# Nanobody design against a sigma-70 region 4.2 protein

The target was an RNA polymerase sigma-70 region 4.2 protein (Sigma70_r4_2) from Tuwongella immobilis, possibly a single domain of it. The site was a largely helical surface where aromatic and aliphatic side chains lay among charged and polar ones.

Target sequence: MEESEWARLLKPLTPHQRKILSLRYRIGLSEKEVAIMLGLSESTIGTTCAHCIRELRSLFSHTNTRLAAAS

Starting nanobody (VHH): QVQLQESGGGLVQAGESLRLSCAASGGPVFLWTMGWFRQAPGKEREFVASIEWVDGSTYAMDFVKGRFTISRDNSKNTLYLQMNSLKPEDTAVYYCAADPGGRTSTRPEDYDYWGQGTQVTVSS

Modelled complex:
Amino acid sequence: MEESEWARLLKPLTPHQRKILSLRYRIGLSEKEVAIMLGLSESTIGTTCAHCIRELRSLFSHTNTRLAAAS
Amino acid sequence: QVQLQESGGGLVQAGESLRLSCAASGGPVFLWTMGWFRQAPGKEREFVASIEWVDGSTYAMDFVKGRFTISRDNSKNTLYLQMNSLKPEDTAVYYCAADPGGRTSTRPEDYDYWGQGTQVTVSS
Repeated sequence: MEESEWARLLKPLTPHQRKILSLRYRIGLSEKEVAIMLGLSESTIGTTCAHCIRELRSLFSHTNTRLAAAS
Repeated sequence: QVQLQESGGGLVQAGESLRLSCAASGGPVFLWTMGWFRQAPGKEREFVASIEWVDGSTYAMDFVKGRFTISRDNSKNTLYLQMNSLKPEDTAVYYCAADPGGRTSTRPEDYDYWGQGTQVTVSS
């Protein structure tokens, strides 16, 4: 995914959340590696990622669902 | 505009292998669950396997375990189905599908986006 597309996708998130997701999924670091790098627990990294993914899915799925329902 | 494009179907002999591909575009594939369904003549569409894109978690039906492997290529937004040890009973149109809500579901109605299908025919 192009960096500009990634930035647009993550725009609804806070800067802290964007950093965590980028390290996790764009760079490809494990939850443990991100936790060590940022001085947080693995549990905090995991919970943050799950929450952010759920929020993004809700935002983008709602738009797509409205278009699909019109058919 | 979301598009799913299947390829890789064809005619093969029993025991041979095929690899199906599905190129996805027009949406944030990273957030999706994507999967494969199949439909044999006169039968209902049947779930085969799915993958949650974000972490690569897979789910497959028992009838294909050990023979079919679902995978993805993040750099190409492409879904794959590696089908080994094919049997005549695997003959069907294979469909790529996507759920933008990222659910793990075996129900066709939970998938919003569909490809056109690719025919797989396995002769004995």

All structures and binding outcomes here were computed, and none was checked by experiment. Residues are numbered sequentially along each chain, without an antibody numbering scheme.

In the starting model, the binder's CDR1 loop met the target through P28, F30 and L31, CDR2 through E52 and V54, and CDR3 through P100. Each variant was made from the current lead, initially this design, and compared with it. Replacements were carried forward only when the prediction improved.

## 1. G102->N and Y113->F

In the binder's CDR3, G102 grazed target R57, and Y113 had no steady contact. With G102->N and Y113->F, what followed for predicted binding was severe impairment. The variant could not be placed reliably on the target, so no contacts explained the loss, and this pair alone could not show which replacement mattered.

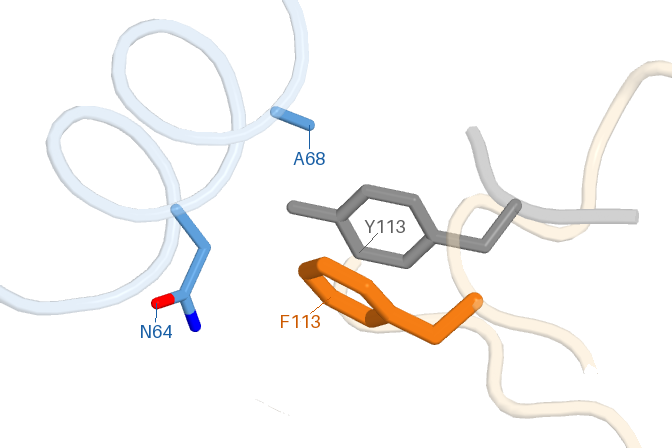
Y113->F with target N64 and A68, showing the old side chain in gray, the new one in orange and target residues in blue. In every panel, a dashed line is a polar contact in that particular model; the text goes by what most predictions agree on, which may be fewer bonds.

## 2. V54->R and G101->K

Binder V54 rested on target Y25 and I53, while G101 brushed target R57 and S61. Modelled binding after V54->R and G101->K was about the same, and neither was kept. R54 still met I53 and hydrogen-bonded to Y25, but it brought a positive charge near R57, so gain and repulsion may have cancelled. K101 stayed as peripheral as the glycine.

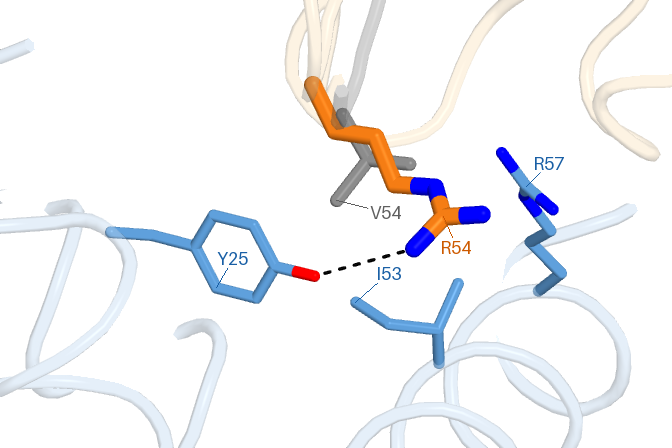
V54->R with target Y25, I53 and R57.

## 3. L31->I

Binder L31 sat against target L9, L56, R57 and F60, with a backbone hydrogen bond to R57. Given L31->I, binding was expected to be greatly diminished. I31 kept the hydrogen bond and most of the packing but lost L9, which binder P28 picked up. Branching closer to the backbone probably suited this hydrophobic patch less well than leucine's shape.

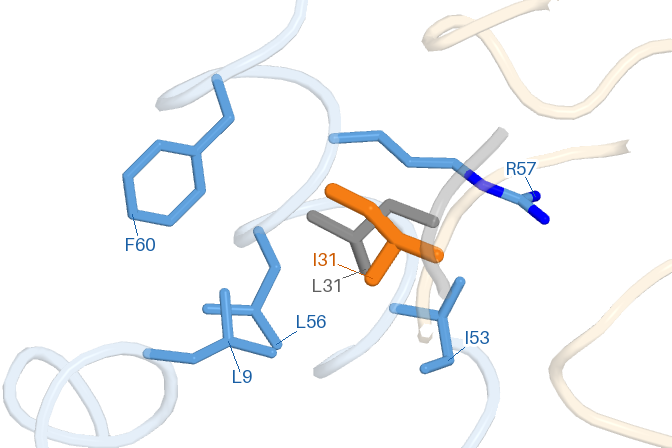
L31->I with target L9, I53, L56, R57 and F60.

## 4. F30->Y and L31->I

Binder F30 lay against target W6, Y25 and I53, next to L31 on its hydrophobic patch. With F30->Y and L31->I, predicted affinity sank far below that of the current lead. No dependable binding position emerged. L31->I had been damaging by itself, so the effect of the tyrosine's added hydroxyl could not be separated.

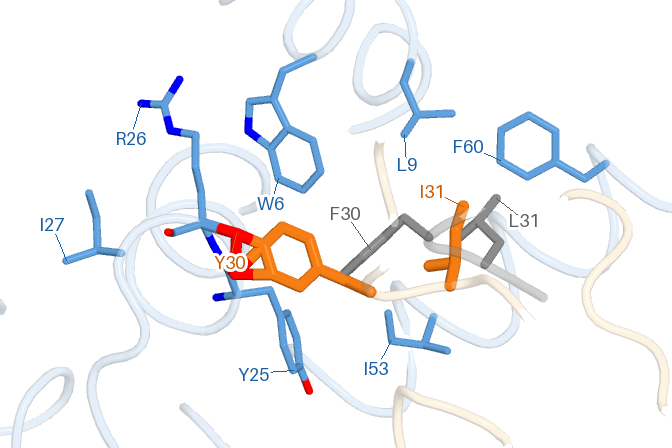
F30->Y and L31->I with target residues including W6, L9, Y25, I53 and F60.

## 5. P28->S and P100->R

Binder P28 contacted target F60, and binder P100 contacted target S61. After P28->S and P100->R, the nanobody was predicted to bind much more loosely. S28 only skimmed target L9, and R100 hardly reached R57, F60 and S61. Losing the prolines may have cost both packing and loop rigidity, though the share of each replacement was unknown.

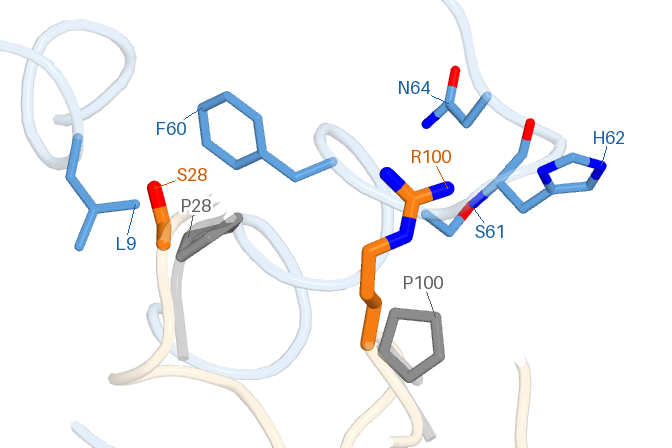
P28->S and P100->R with target L9, F60, S61, H62 and N64.

## 6. L31->F

L31->F put an aromatic ring where the binder's leucine met target L9, L56, R57 and F60. The computed consequence was a large impairment of binding. F31 retained all those partners and the backbone hydrogen bond, and it added target I53. The contacts therefore did not explain the loss, although a rigid ring may have fitted awkwardly.

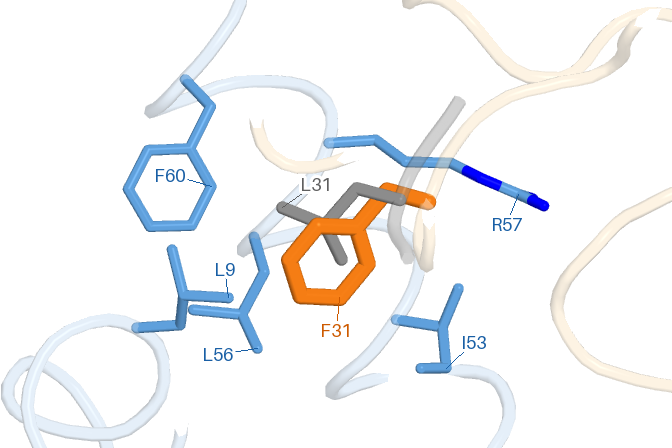
L31->F with target L9, I53, L56, R57 and F60.

## 7. L31->Y and G101->V

Binder L31 occupied the patch around target L9 and L56, while G101 lay at the fringe of target R57 and S61. Predicted binding after L31->Y and G101->V was far weaker. The complex could not be modelled with confidence. Tyrosine plausibly shared phenylalanine's difficulty at position 31, but the valine could also have contributed.

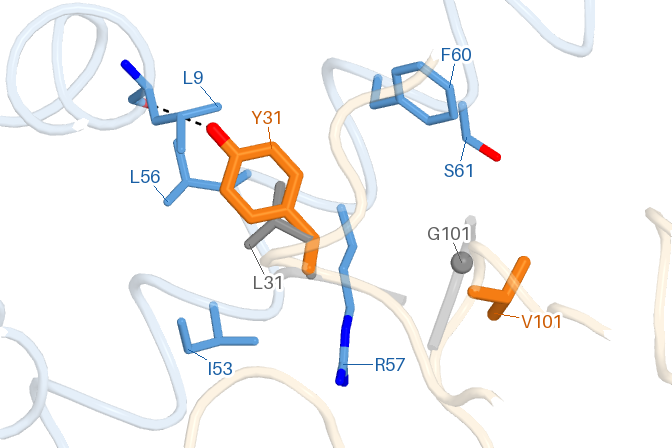
L31->Y and G101->V with target L9, I53, L56, R57, F60 and S61.

## 8. P28->A and G102->S

Binder P28 leaned on target F60, and G102 made marginal contact with target R57. Given P28->A and G102->S, the expectation was sharply diminished binding. The binder's placement became uncertain. Proline restricts a backbone and glycine permits unusual turns, so either replacement could have altered the shape of its loop.

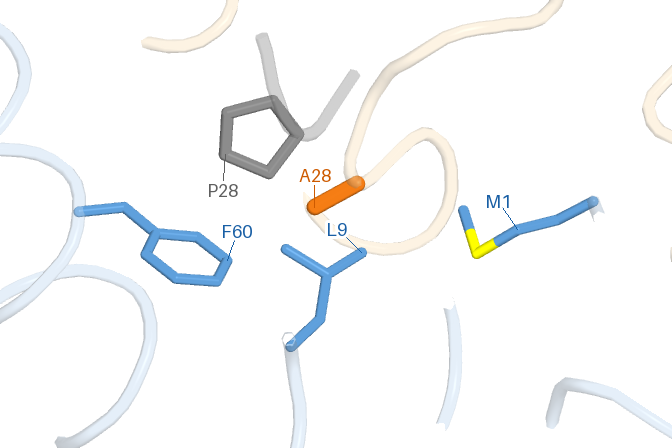
P28->A with target M1, L9 and F60.

## 9. Y113->F

Y113->F removed the hydroxyl from a binder residue that had no consistent partner on the target. Computed affinity stayed roughly level with the current lead, which remained the starting design. The binder shifted, and F113 met target T65 without evident benefit. This suggested that the loss in variant 1 came from G102->N, alone or in combination.

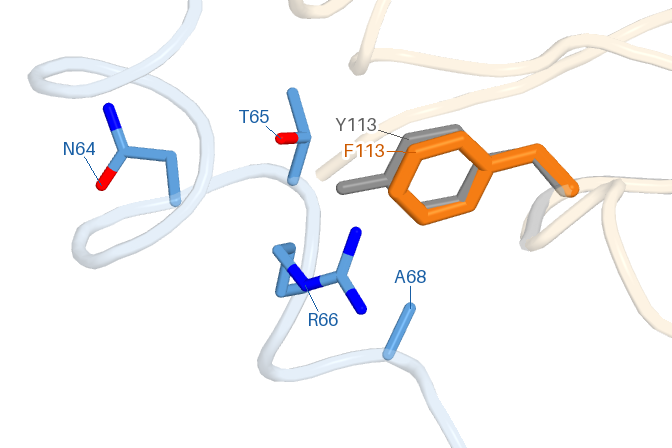
Y113->F with target N64, T65, R66 and A68.

## 10. P28->V and L31->F

Binder P28 and L31 both touched target F60, with L31 also reaching L9, L56 and R57. After P28->V and L31->F, the nanobody was expected to bind far more loosely. No convincing arrangement of the two proteins was found. L31->F could have accounted for this alone, and valine at position 28 did not rescue it.

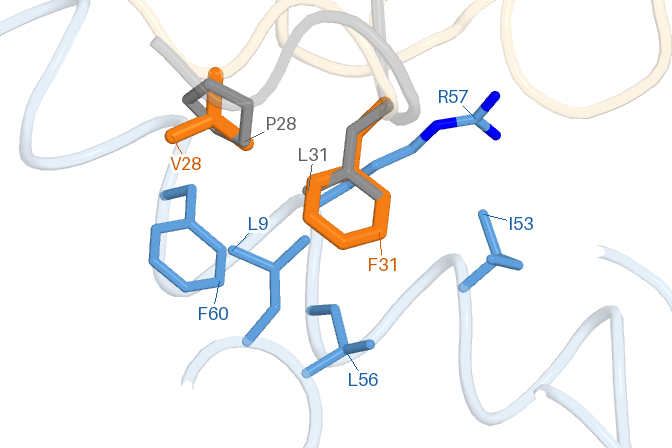
P28->V and L31->F with target L9, I53, L56, R57 and F60.

## 11. P28->I and L31->R

The same binder residues beside target F60 were changed by P28->I and L31->R. What followed for modelled binding was a major impairment, with no reliable position on the target. Burying arginine's charge among target L9, L56 and F60, close to the positive R57, would probably be costly, though its effect was not isolated.

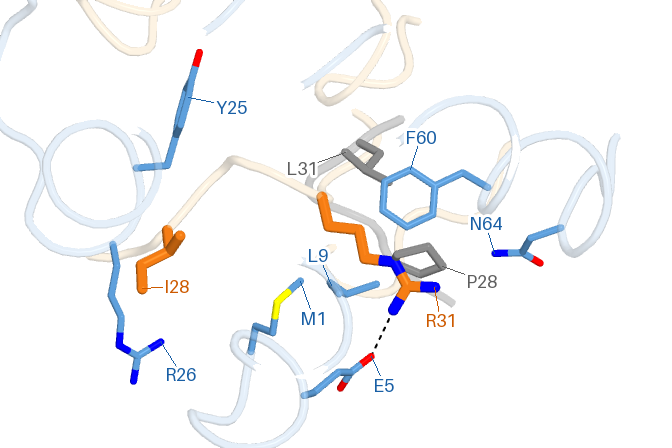
P28->I and L31->R with target residues including E5, L9, Y25 and F60.

## 12. E52->Q and G101->L

Binder E52 formed a salt bridge with target R57, while G101 scarcely reached target R57 and S61. Predicted binding after E52->Q and G101->L was stronger, and both entered the current lead. Q52 gave up the salt bridge and only grazed R57, whereas L101 packed against it. Leucine may have covered the nonpolar stretch of the arginine side chain, and glutamine may have been easier to shield from water than glutamate. Neither replacement could be credited alone.

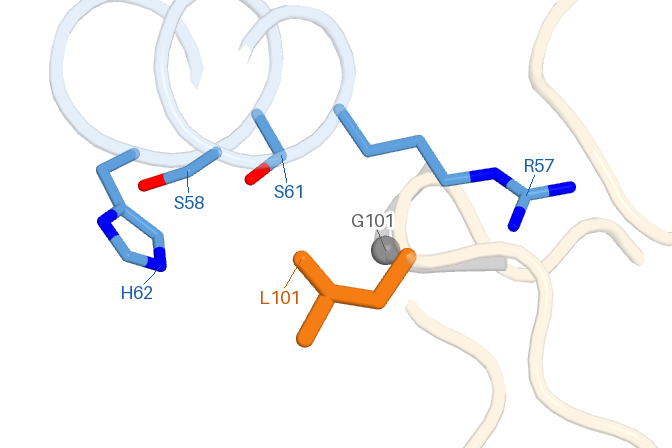
G101->L with target R57, S58, S61 and H62.

## 13. P28->Y

Binder P28, in CDR1, had rested on target F60 in the starting model. Given P28->Y, binding was expected to improve, and this variant became the current lead. Y28 kept F60 and extended to target E5 and L9. Its broad ring probably covered helical surface that the compact proline had left exposed.

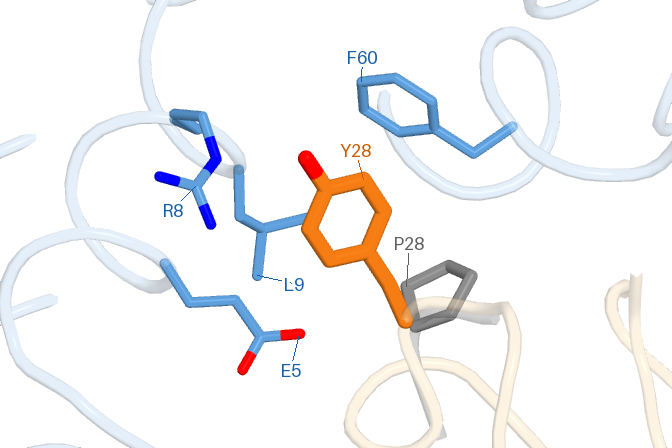
P28->Y with target E5, R8, L9 and F60.

## 14. Y28->E

Y28->E placed an acid where the binder's tyrosine spanned target E5, L9 and F60. Predicted affinity fell below that of the current lead, so Y28 stayed. E28 formed a salt bridge with target R8 and still met L9 and F60, but the E5 contact disappeared, and binder F30 lost target I53. The charge pair apparently did not repay the lost packing.

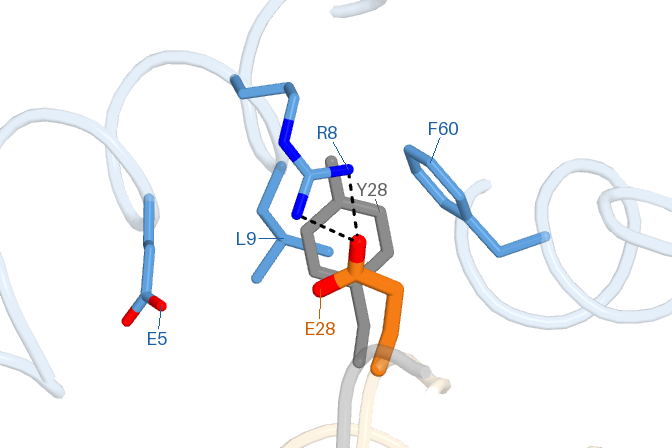
Y28->E with target E5, R8, L9 and F60.

## 15. L31->V and G102->P

Binder L31 nestled among target L9, L56, R57 and F60, and G102 lightly touched R57. After L31->V and G102->P, the nanobody was computed to bind much more loosely. No trustworthy complex resulted. Valine may have been too short for the patch, proline may have distorted CDR3, or both.

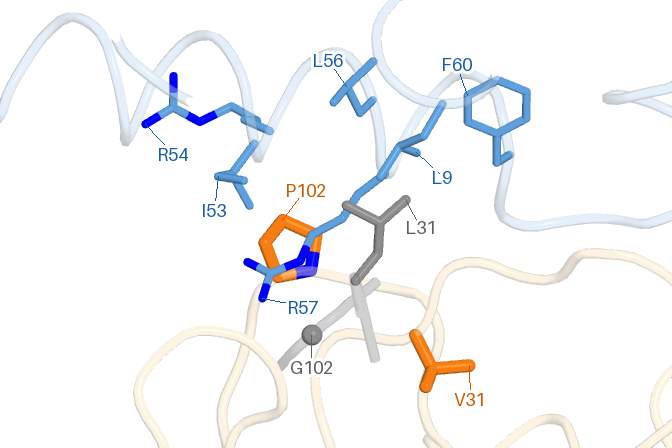
L31->V and G102->P laid onto the earlier design's pose, with target L9, I53, R54, L56, R57 and F60.

## 16. Y28->M

Binder Y28 lay across target E5, L9 and F60, and Y28->M exchanged its ring for a flexible, nonpolar chain. Modelled binding afterward was weaker. M28 touched the same residues and also target R8, so the contacts alone gave no explanation. As with glutamate, a flexible chain may have been a poor substitute for tyrosine's flat, rigid surface.

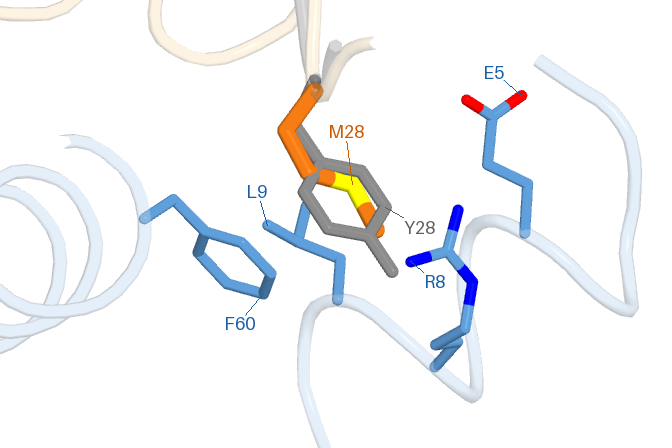
Y28->M with target E5, R8, L9 and F60.

## 17. G27->S and F30->Y

In the current lead, binder G27 brushed target E5, and F30 was surrounded by target M1, W6, L9, Y25 and I53. Given G27->S and F30->Y, expected binding was greatly diminished. The binder had no well-defined placement, as in variant 4, which also carried F30->Y. A hydroxyl may have been unwelcome in these largely nonpolar surroundings, but neither variant isolated it.

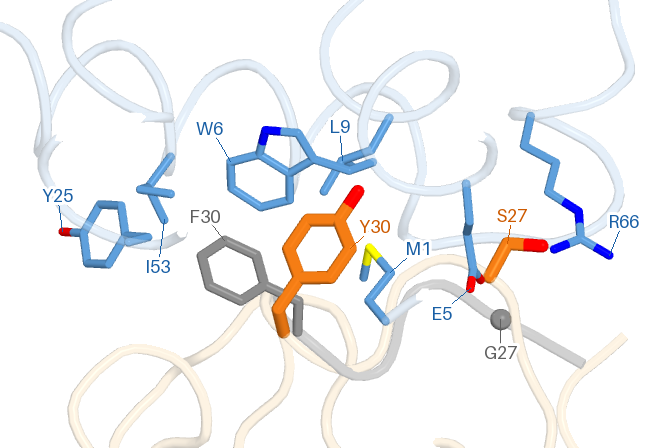
G27->S and F30->Y laid onto the earlier design's pose, with target residues including M1, E5, W6, L9, Y25 and I53.

## 18. G27->L and Y28->G

Binder G27 sat at the edge of target E5, while Y28 covered E5, L9 and F60. With G27->L and Y28->G, computed affinity dropped far below that of the current lead. The binder moved, with L27 settling on F60 and making a backbone hydrogen bond to target N64, while G28 hardly met L9. Bulk at the neighboring position apparently could not stand in for the tyrosine.

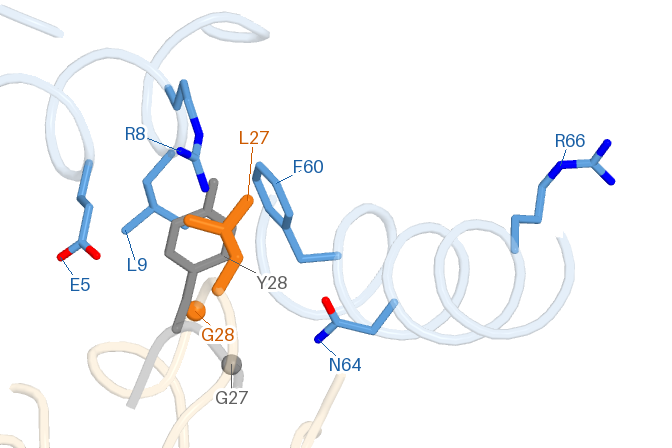
G27->L and Y28->G with target E5, R8, L9, F60, N64 and R66.

## 19. Y28->H and G102->D

Binder Y28 contacted target E5, L9 and F60, and G102 lay just within reach of target R57. After Y28->H and G102->D, the nanobody was predicted to bind far more loosely. Its position was too uncertain to show any pairing of D102 with R57. The smaller, more polar ring or the loss of glycine's flexibility could have been responsible.

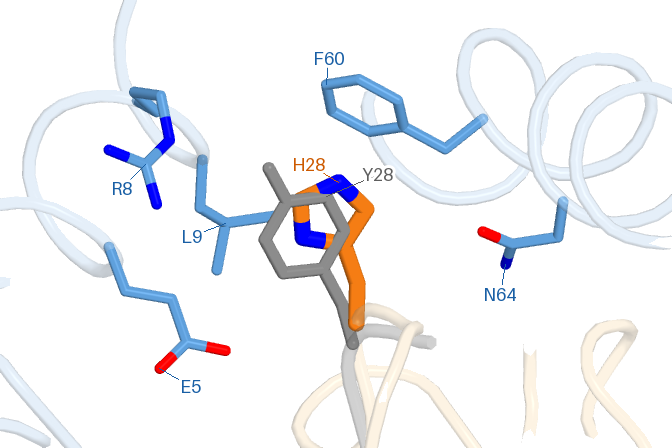
Y28->H with target E5, R8, L9, F60 and N64.

## The final design

The best design was variant 13, which carried P28->Y, E52->Q and G101->L.

Final sequence: QVQLQESGGGLVQAGESLRLSCAASGGYVFLWTMGWFRQAPGKEREFVASIQWVDGSTYAMDFVKGRFTISRDNSKNTLYLQMNSLKPEDTAVYYCAADPLGRTSTRPEDYDYWGQGTQVTVSS

Its predicted binding was far better than that of the starting design, and its interface was modelled with moderate confidence. In this model, binder L101 lay against target S61, having met R57 when first introduced.

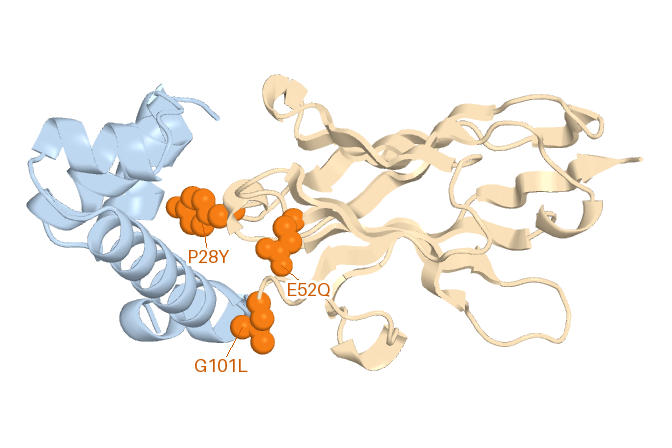
The final complex, with the target in pale blue, the binder in pale orange and the side chains changed from the start as orange spheres.

## What this target wanted from a binder

The predictions favored closely fitted hydrophobic packing by CDR1. At binder position 31 they preferred leucine, set against target L9, L56, R57 and F60 with a backbone hydrogen bond to R57. Even isoleucine and phenylalanine fared far worse. At position 28 they favored tyrosine across target E5, L9 and F60, ahead of proline, glutamate and methionine. Phenylalanine at position 30 covered the surface around target W6, Y25 and I53, although the evidence against tyrosine there came only from paired replacements.

Around this core, the favored design placed nonpolar binder residues on the target: V54 on I53, and P100 and L101 on S61. Binder Q52 together with L101 was preferred to the original pair, despite the lost salt bridge.

The predictions argued against reshaping binder L31 or trading the ring of Y28 for a charge pair or a flexible chain. More tentatively, they favored keeping G102, since every variant that replaced it fared far worse, though always alongside another change.